The binder covers a patch of strands and loops on RNA pyrophosphohydrolase from a Chlamydiota bacterium, where charged side chains lie among hydrophobic ones. It is a 63-residue minibinder and makes contact mainly through its second and third helices. All structures here are models, and every verdict on binding comes from computation rather than measurement.

Target sequence: MERQFTTGVYVIDHDRVLLIYHRKIQKWLPPGGHIDPNETPPEAAKREVFEETGLEVELIHNENIWIERWNATSFERPYMCLLEEIPEHNGHPAHQHIDFIYLSQPINGTLKENPEETAGIRWFTLEEVEQLEPDVDIFLETVLTIRGFLQPAEAVKN

Starting binder, the initial lead: RDLRAEDLYSFLSENPDSRDKRILEKLLRVMEAFEADDDGDDDDDDRALLMMLIQLGRDIINR

Predicted structure:
Amino acid sequence: MERQFTTGVYVIDHDRVLLIYHRKIQKWLPPGGHIDPNETPPEAAKREVFEETGLEVELIHNENIWIERWNATSFERPYMCLLEEIPEHNGHPAHQHIDFIYLSQPINGTLKENPEETAGIRWFTLEEVEQLEPDVDIFLETVLTIRGFLQPAEAVKN
Amino acid sequence: RDLRAEDLYSFLSENPDSRDKRILEKLLRVMEAFEADDDGDDDDDDRALLMMLIQLGRDIINR
């Protein structure tokens, strides 16, 4: 069973998350794609966000220990890691994705798409994400993940 | 076995306005889009997403 490394990146600005409309799949998705053989996961995450959105990001991470020495340097650990099963289809063999999911925030750059192409890239509040139809407009798993990091602390306490 | 467009059409004709119907309607359009783009330029990411959609459709039809 072949395994490929992938990444997905939620870009967060205050109470909003950035999503891209995938024309073939007809759903809103976070930026992402395959990790190249010579990339670390953070390098791929930042590259995919820049390529797809024009934004430069820093990754949100929480580390107890950060190593910097002559032969090893820490990099940001993912918010979430998934092992995804990709079944056989139309002669394409079954395989797996090891998917590293990051949260991030913009630090520079200008969003690529303009308002006349809003179906392609857009900022969403949690309320706006909740108005999308699960598994029709957006994968249910994506809604659940966004809910997990955008949900207001006051709503949880109540 | 592979999910086929005719399986979708049969289910759609029997189910009035519902989320399952809307999921299957989008799946049909997505499957048609992938068939139309048969230049051997398949992106592995796109195929992975397609397989997620196909599995959603199978789950709906087989419940």
């Amino acid at each position: 069973m072949e395994r490929q490394f992938t990444t997905g990146v939620y870009v967060i600005d205050h109470d909003r998350v950035l999503l891209i409309y995938h024309r073939k799949i007809q759903k809103w998705l976070p930026p992402g794609g395959h990790i190249d053989p010579n990339e670390t996961p953070p390098e791929a995450a930042k590259r995919e966000v820049f390529e797809e959105t024009g934004l430069e990001v820093e990754l949100i991470h929480n580390e107890n220990i950060w190593i910097e020495r002559w032969n090893a340097t820490s990099f940001e650990r993912p918010y979430m890691c998934l092992l995804e099963e990709i079944p056989e289809h139309n002669g394409h063999p079954a395989h797996q994705h090891i998917d590293f999911i990051y949260l991030s925030q913009p630090i520079n750059g200008t969003l690529k798409e303009n308002p006349e192409e809003t179906a392609g890239i857009r900022w969403f509040t949690l309320e706006e994400v909740e108005q999308l139809e699960p598994d029709v407009d957006i994968f249910l798993e994506t809604v659940l993940t966004i809910r997990g990091f955008l949900q207001p602390a006051e709503a949880v306490k109540n | 076995r592979d999910l086929r467009a005719e399986d979708l059409y049969s289910f759609l004709s029997e189910n009035p306005d519902s989320r399952d119907k809307r999921i299957l309607e989008k799946l049909l359009r997505v499957m048609e889009a992938f068939e139309a783009d048969d230049d051997g330029d398949d992106d592995d990411d796109d195929r992975a997403l397609l397989m997620m959609l196909i599995q959603l459709g199978r789950d709906i039809i087989n419940r």

## Two basic residues

What do K26R and R47T do? Binder K26, in helix 2, touches target Q26 and V136, hydrogen-bonds to their backbones and forms a salt bridge with D137. Binder R47, in helix 3, rests on target H92.

The modelled interface improves, and this mutant becomes the current lead. Arginine keeps all the lysine's contacts, while threonine only grazes target H89. Arginine's broader charged group may suit the surrounding oxygens, but neither substitution is tested alone.

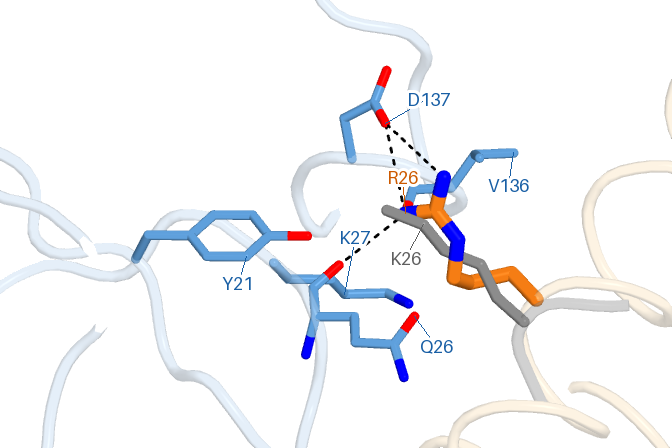
K26R near target Q26, V136 and D137, with the old side chain gray, the new one orange and target residues blue. In every panel, a dashed line is a polar contact in that particular model; only those that persist from model to model count as bonds in the text.

## Larger side chains

Is there room for V30M and D44Y? Binder V30 sits against target I25 and Q26; D44 skims target H34.

Computed binding goes down sharply. Methionine touches target K24 and I25, leaving Q26, and tyrosine hydrogen-bonds to target Q4 and H95. The added bonds bring no net benefit, and the contacts leave the loss unexplained.

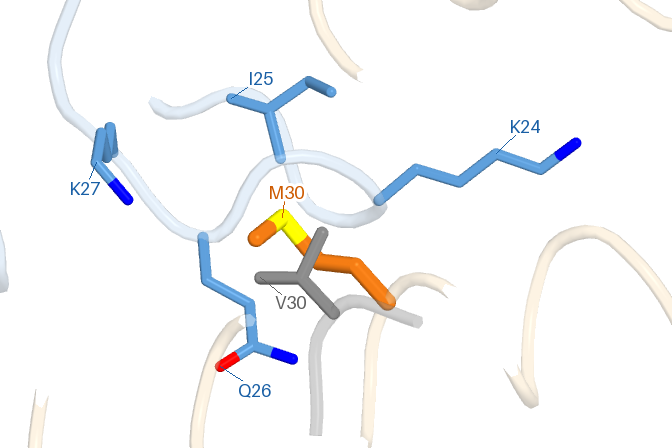
V30M beside target K24, I25 and Q26.

## Along helix 2

How about V30Q with D37W? Binder V30 covers target I25 and Q26, and D37 forms a salt bridge with target K24.

The modelled interface deteriorates greatly, and the binder cannot be placed reliably. Tryptophan cannot make that salt bridge, and glutamine may fit less snugly than valine.

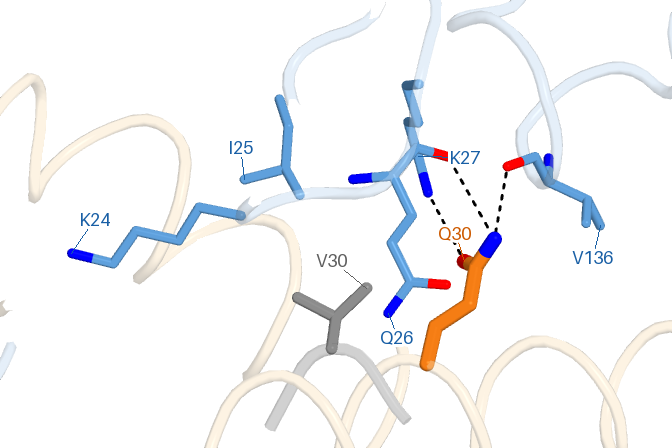
V30Q near target I25 and Q26.

## A hydroxyl and an amine

What follows from A33S and L53K? Binder A33 brushes target K24 and Q26, while L53 lies against target I25, K27 and F139.

Computed binding falls steeply, leaving the pose uncertain. A lysine beside target K27 plausibly suffers charge repulsion.

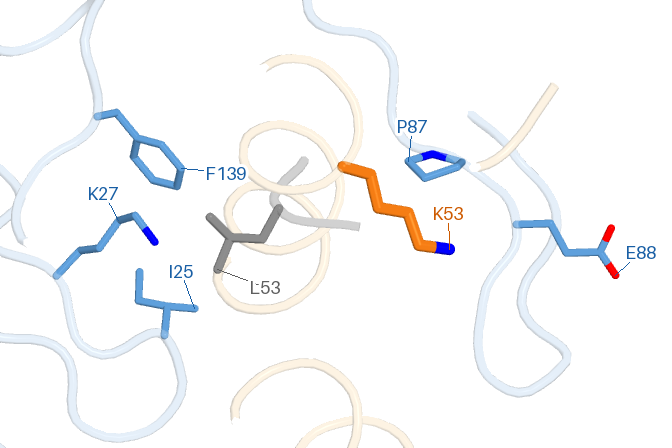
L53K among target I25, K27 and F139.

## Two tyrosines

How do D37Y and L49Y fare? Binder D37 pairs with target K24, and L49 nestles against target I25 and F139.

The modelled interface deteriorates markedly. Y37 touches target R23 and K24 without a salt bridge. Y49 adds a hydrogen bond to target K27, but binder L53 loses I25 and K27, suggesting that the ring crowds its neighbour.

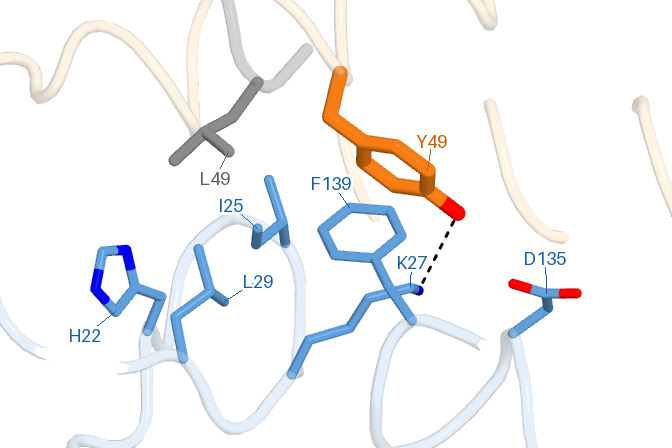
Target I25, K27 and F139 around L49Y.

## Branched side chains

Do R26I and L49V suit the site? Binder R26 bonds to target Q26, V136 and D137; L49 contacts target I25 and F139.

Computed binding goes far down, with no dependable pose. Isoleucine cannot supply arginine's polar bonds, and valine may be too short to replace leucine.

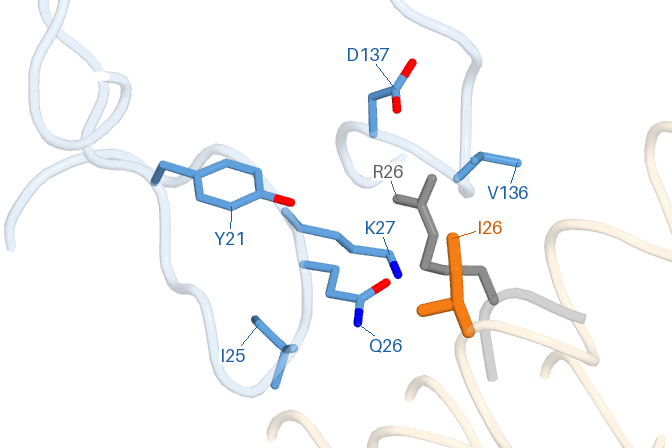
R26I near target Q26, V136 and D137.

## Along helix 3

What changes with T47Q and M51L? Binder T47 just reaches target H89, and M51 leans on target P87 and H89.

The modelled interface deteriorates. Glutamine brushes target H89 and H92, while leucine adds target I86 and binder A48 loses it. Branched leucine may fit this loop less comfortably than flexible methionine.

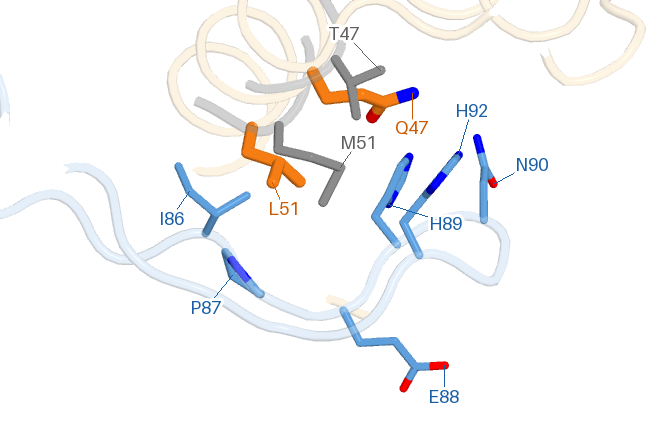
M51L and T47Q along target I86, P87, H89 and H92.

## A ring and an amide

What is the effect of R29F and D46Q? Binder R29 lightly touches target Q26, and D46 hydrogen-bonds to target H22.

Computed binding drops heavily, and the binder's position is in doubt. Longer, uncharged glutamine may miss the histidine bond, though phenylalanine could also be responsible.

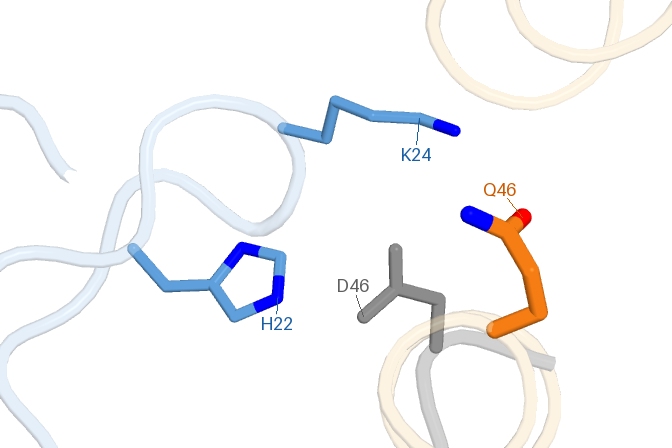
D46Q, laid onto the earlier design's pose, near target H22 and K24.

## Moving charges

What happens with R26E and D44T? Binder R26 bridges to target D137 and bonds to the backbone nearby; D44 grazes target H34.

The modelled interface deteriorates severely. Glutamate finds a salt bridge with target K27, and threonine hydrogen-bonds to target H34. The backbone bonds and the D137 bridge are gone, however, and the new pairings probably cannot replace them.

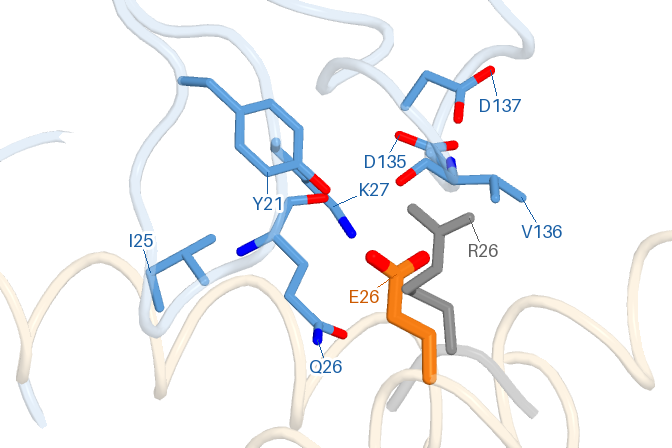
R26E among target K27, V136 and D137.

## Two arginines

Can R22L and R26W serve here? Binder R22 and R26 form salt bridges with target E133 and D137, respectively.

Computed binding goes down by a wide margin, and no trustworthy pose emerges. This acidic stretch likely misses its two positive partners.

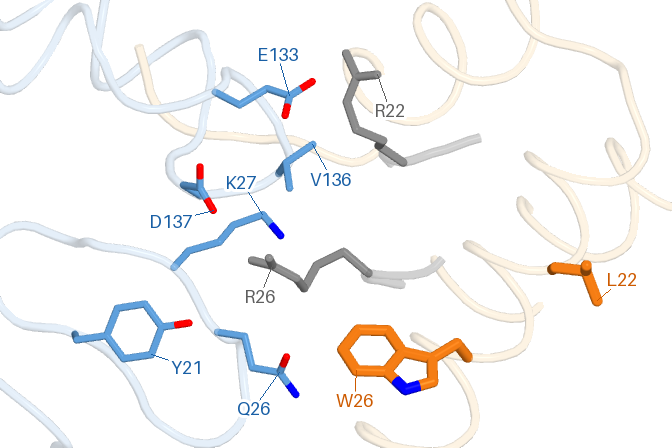
R26W and R22L, laid onto the earlier design's pose, near target E133 and D137.

## Around target V136

Where do I23V and R26Y lead? Binder I23 rests on target D135 and V136, beside the polar bonds of binder R26.

The modelled interface deteriorates. Valine only skims the same residues. Tyrosine hydrogen-bonds to the target I25 backbone but loses arginine's bonds, so looser packing and lost charge may both contribute.

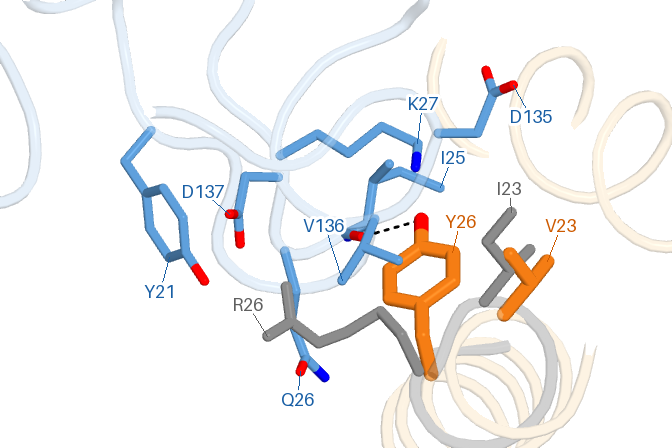
R26Y and I23V near target I25, D135, V136 and D137.

## Two hydrophobic contacts

What comes of I23M and V30E? Binder I23 meets target D135 and V136, and V30 meets target I25 and Q26.

Computed binding sinks a long way, with the pose unresolved. Placing a charge against target I25 is probably costly; methionine's share is unknown.

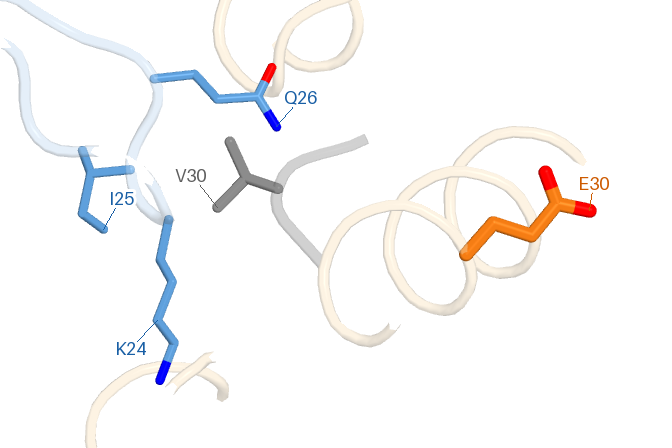
V30E, laid onto the earlier design's pose, beside target K24, I25 and Q26.

## Light contacts

Do A33V and L50I matter? Binder A33 grazes target K24 and Q26, and L50 grazes target I25 and H89.

The modelled interface deteriorates greatly. Valine now presses on target K24 and isoleucine on I25, while binder F34 loses I25. Both new residues branch near the backbone, which may strain the helices or their packing.

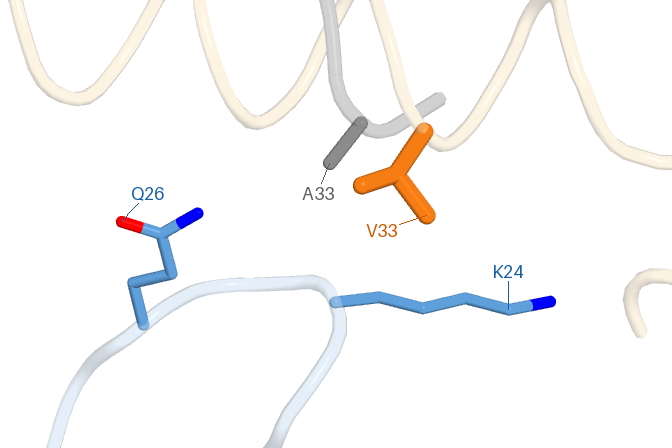
A33V next to target K24 and Q26.

## Shorter side chains

How does the binder take R29T and M52D? Its R29 brushes target Q26, and its M52 lies on target F139.

Computed binding goes down steeply, and the model settles on no reliable arrangement. Aspartate is likely a poor partner for an aromatic ring, especially with target E141 nearby.

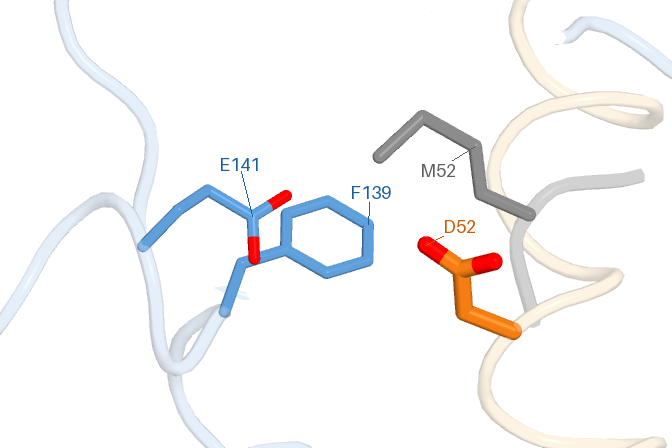
M52D near target F139 and E141.

## A leucine and a tyrosine

What about R26L and F34Y? Binder R26 bonds to target Q26, V136 and D137, while F34 covers target K24 and I25.

The modelled interface deteriorates sharply, leaving placement uncertain. Losing arginine's charge is a likely cause, although the added hydroxyl is not tested separately.

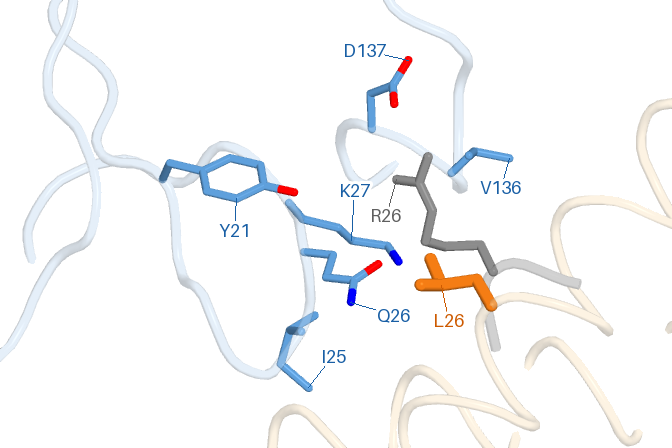
R26L beside target Q26, V136 and D137.

## A loop and helix 3

What do D42S and L53Q bring? Binder D42, in a loop, has no lasting target contact; L53 touches target I25, K27 and F139.

Computed binding goes up, making this mutant the current lead. Serine also makes no lasting contact. Glutamine gives up target I25, keeps F139 and hydrogen-bonds to K27. A neutral amide can accept a bond from that lysine, as leucine and lysine cannot, which may explain the gain, though D42S could contribute.

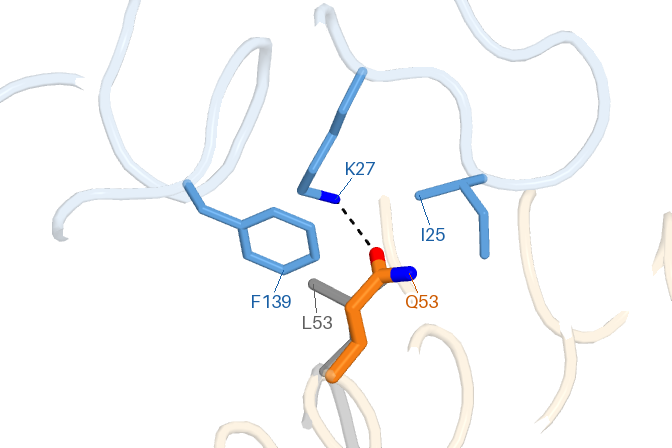
L53Q among target I25, K27 and F139.

## What the target wants

The best design overall carries K26R, D42S, R47T and L53Q, and its interface is predicted with confidence: RDLRAEDLYSFLSENPDSRDKRILERLLRVMEAFEADDDGDSDDDDTALLMMQIQLGRDIINR

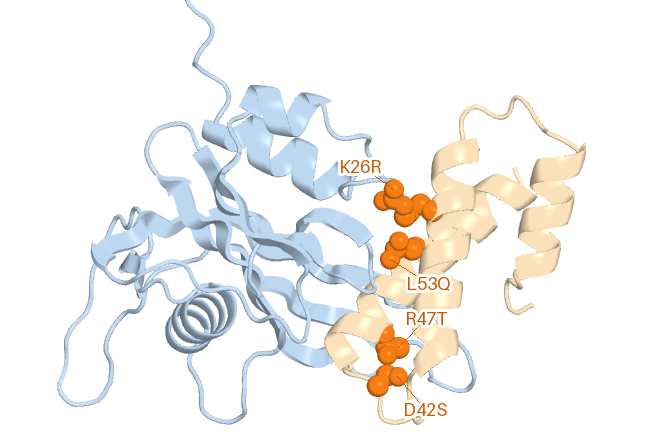
The final complex, with the target pale blue, the binder pale orange and side chains changed from the start as orange spheres.

Because substitutions come in pairs, individual preferences are inferences. The predictions favor positive charge at binder position 26, facing target D137 and the Q26 and V136 backbones; every mutant with an uncharged or acidic residue there does worse. They also favor keeping binder R22 opposite target E133, D37 opposite K24 and D46 at H22, with neutral glutamine at binder position 53 beside target K27.

Hydrophobic contacts in the favored design come from binder I23 on target V136, V30, F34 and L49 around I25, and M51 and M52 around I86. The predictions argue against charges at binder positions 30 and 52, lysine at 53 and extra bulk at 33 or 49, and against trading an established salt bridge for new contacts elsewhere.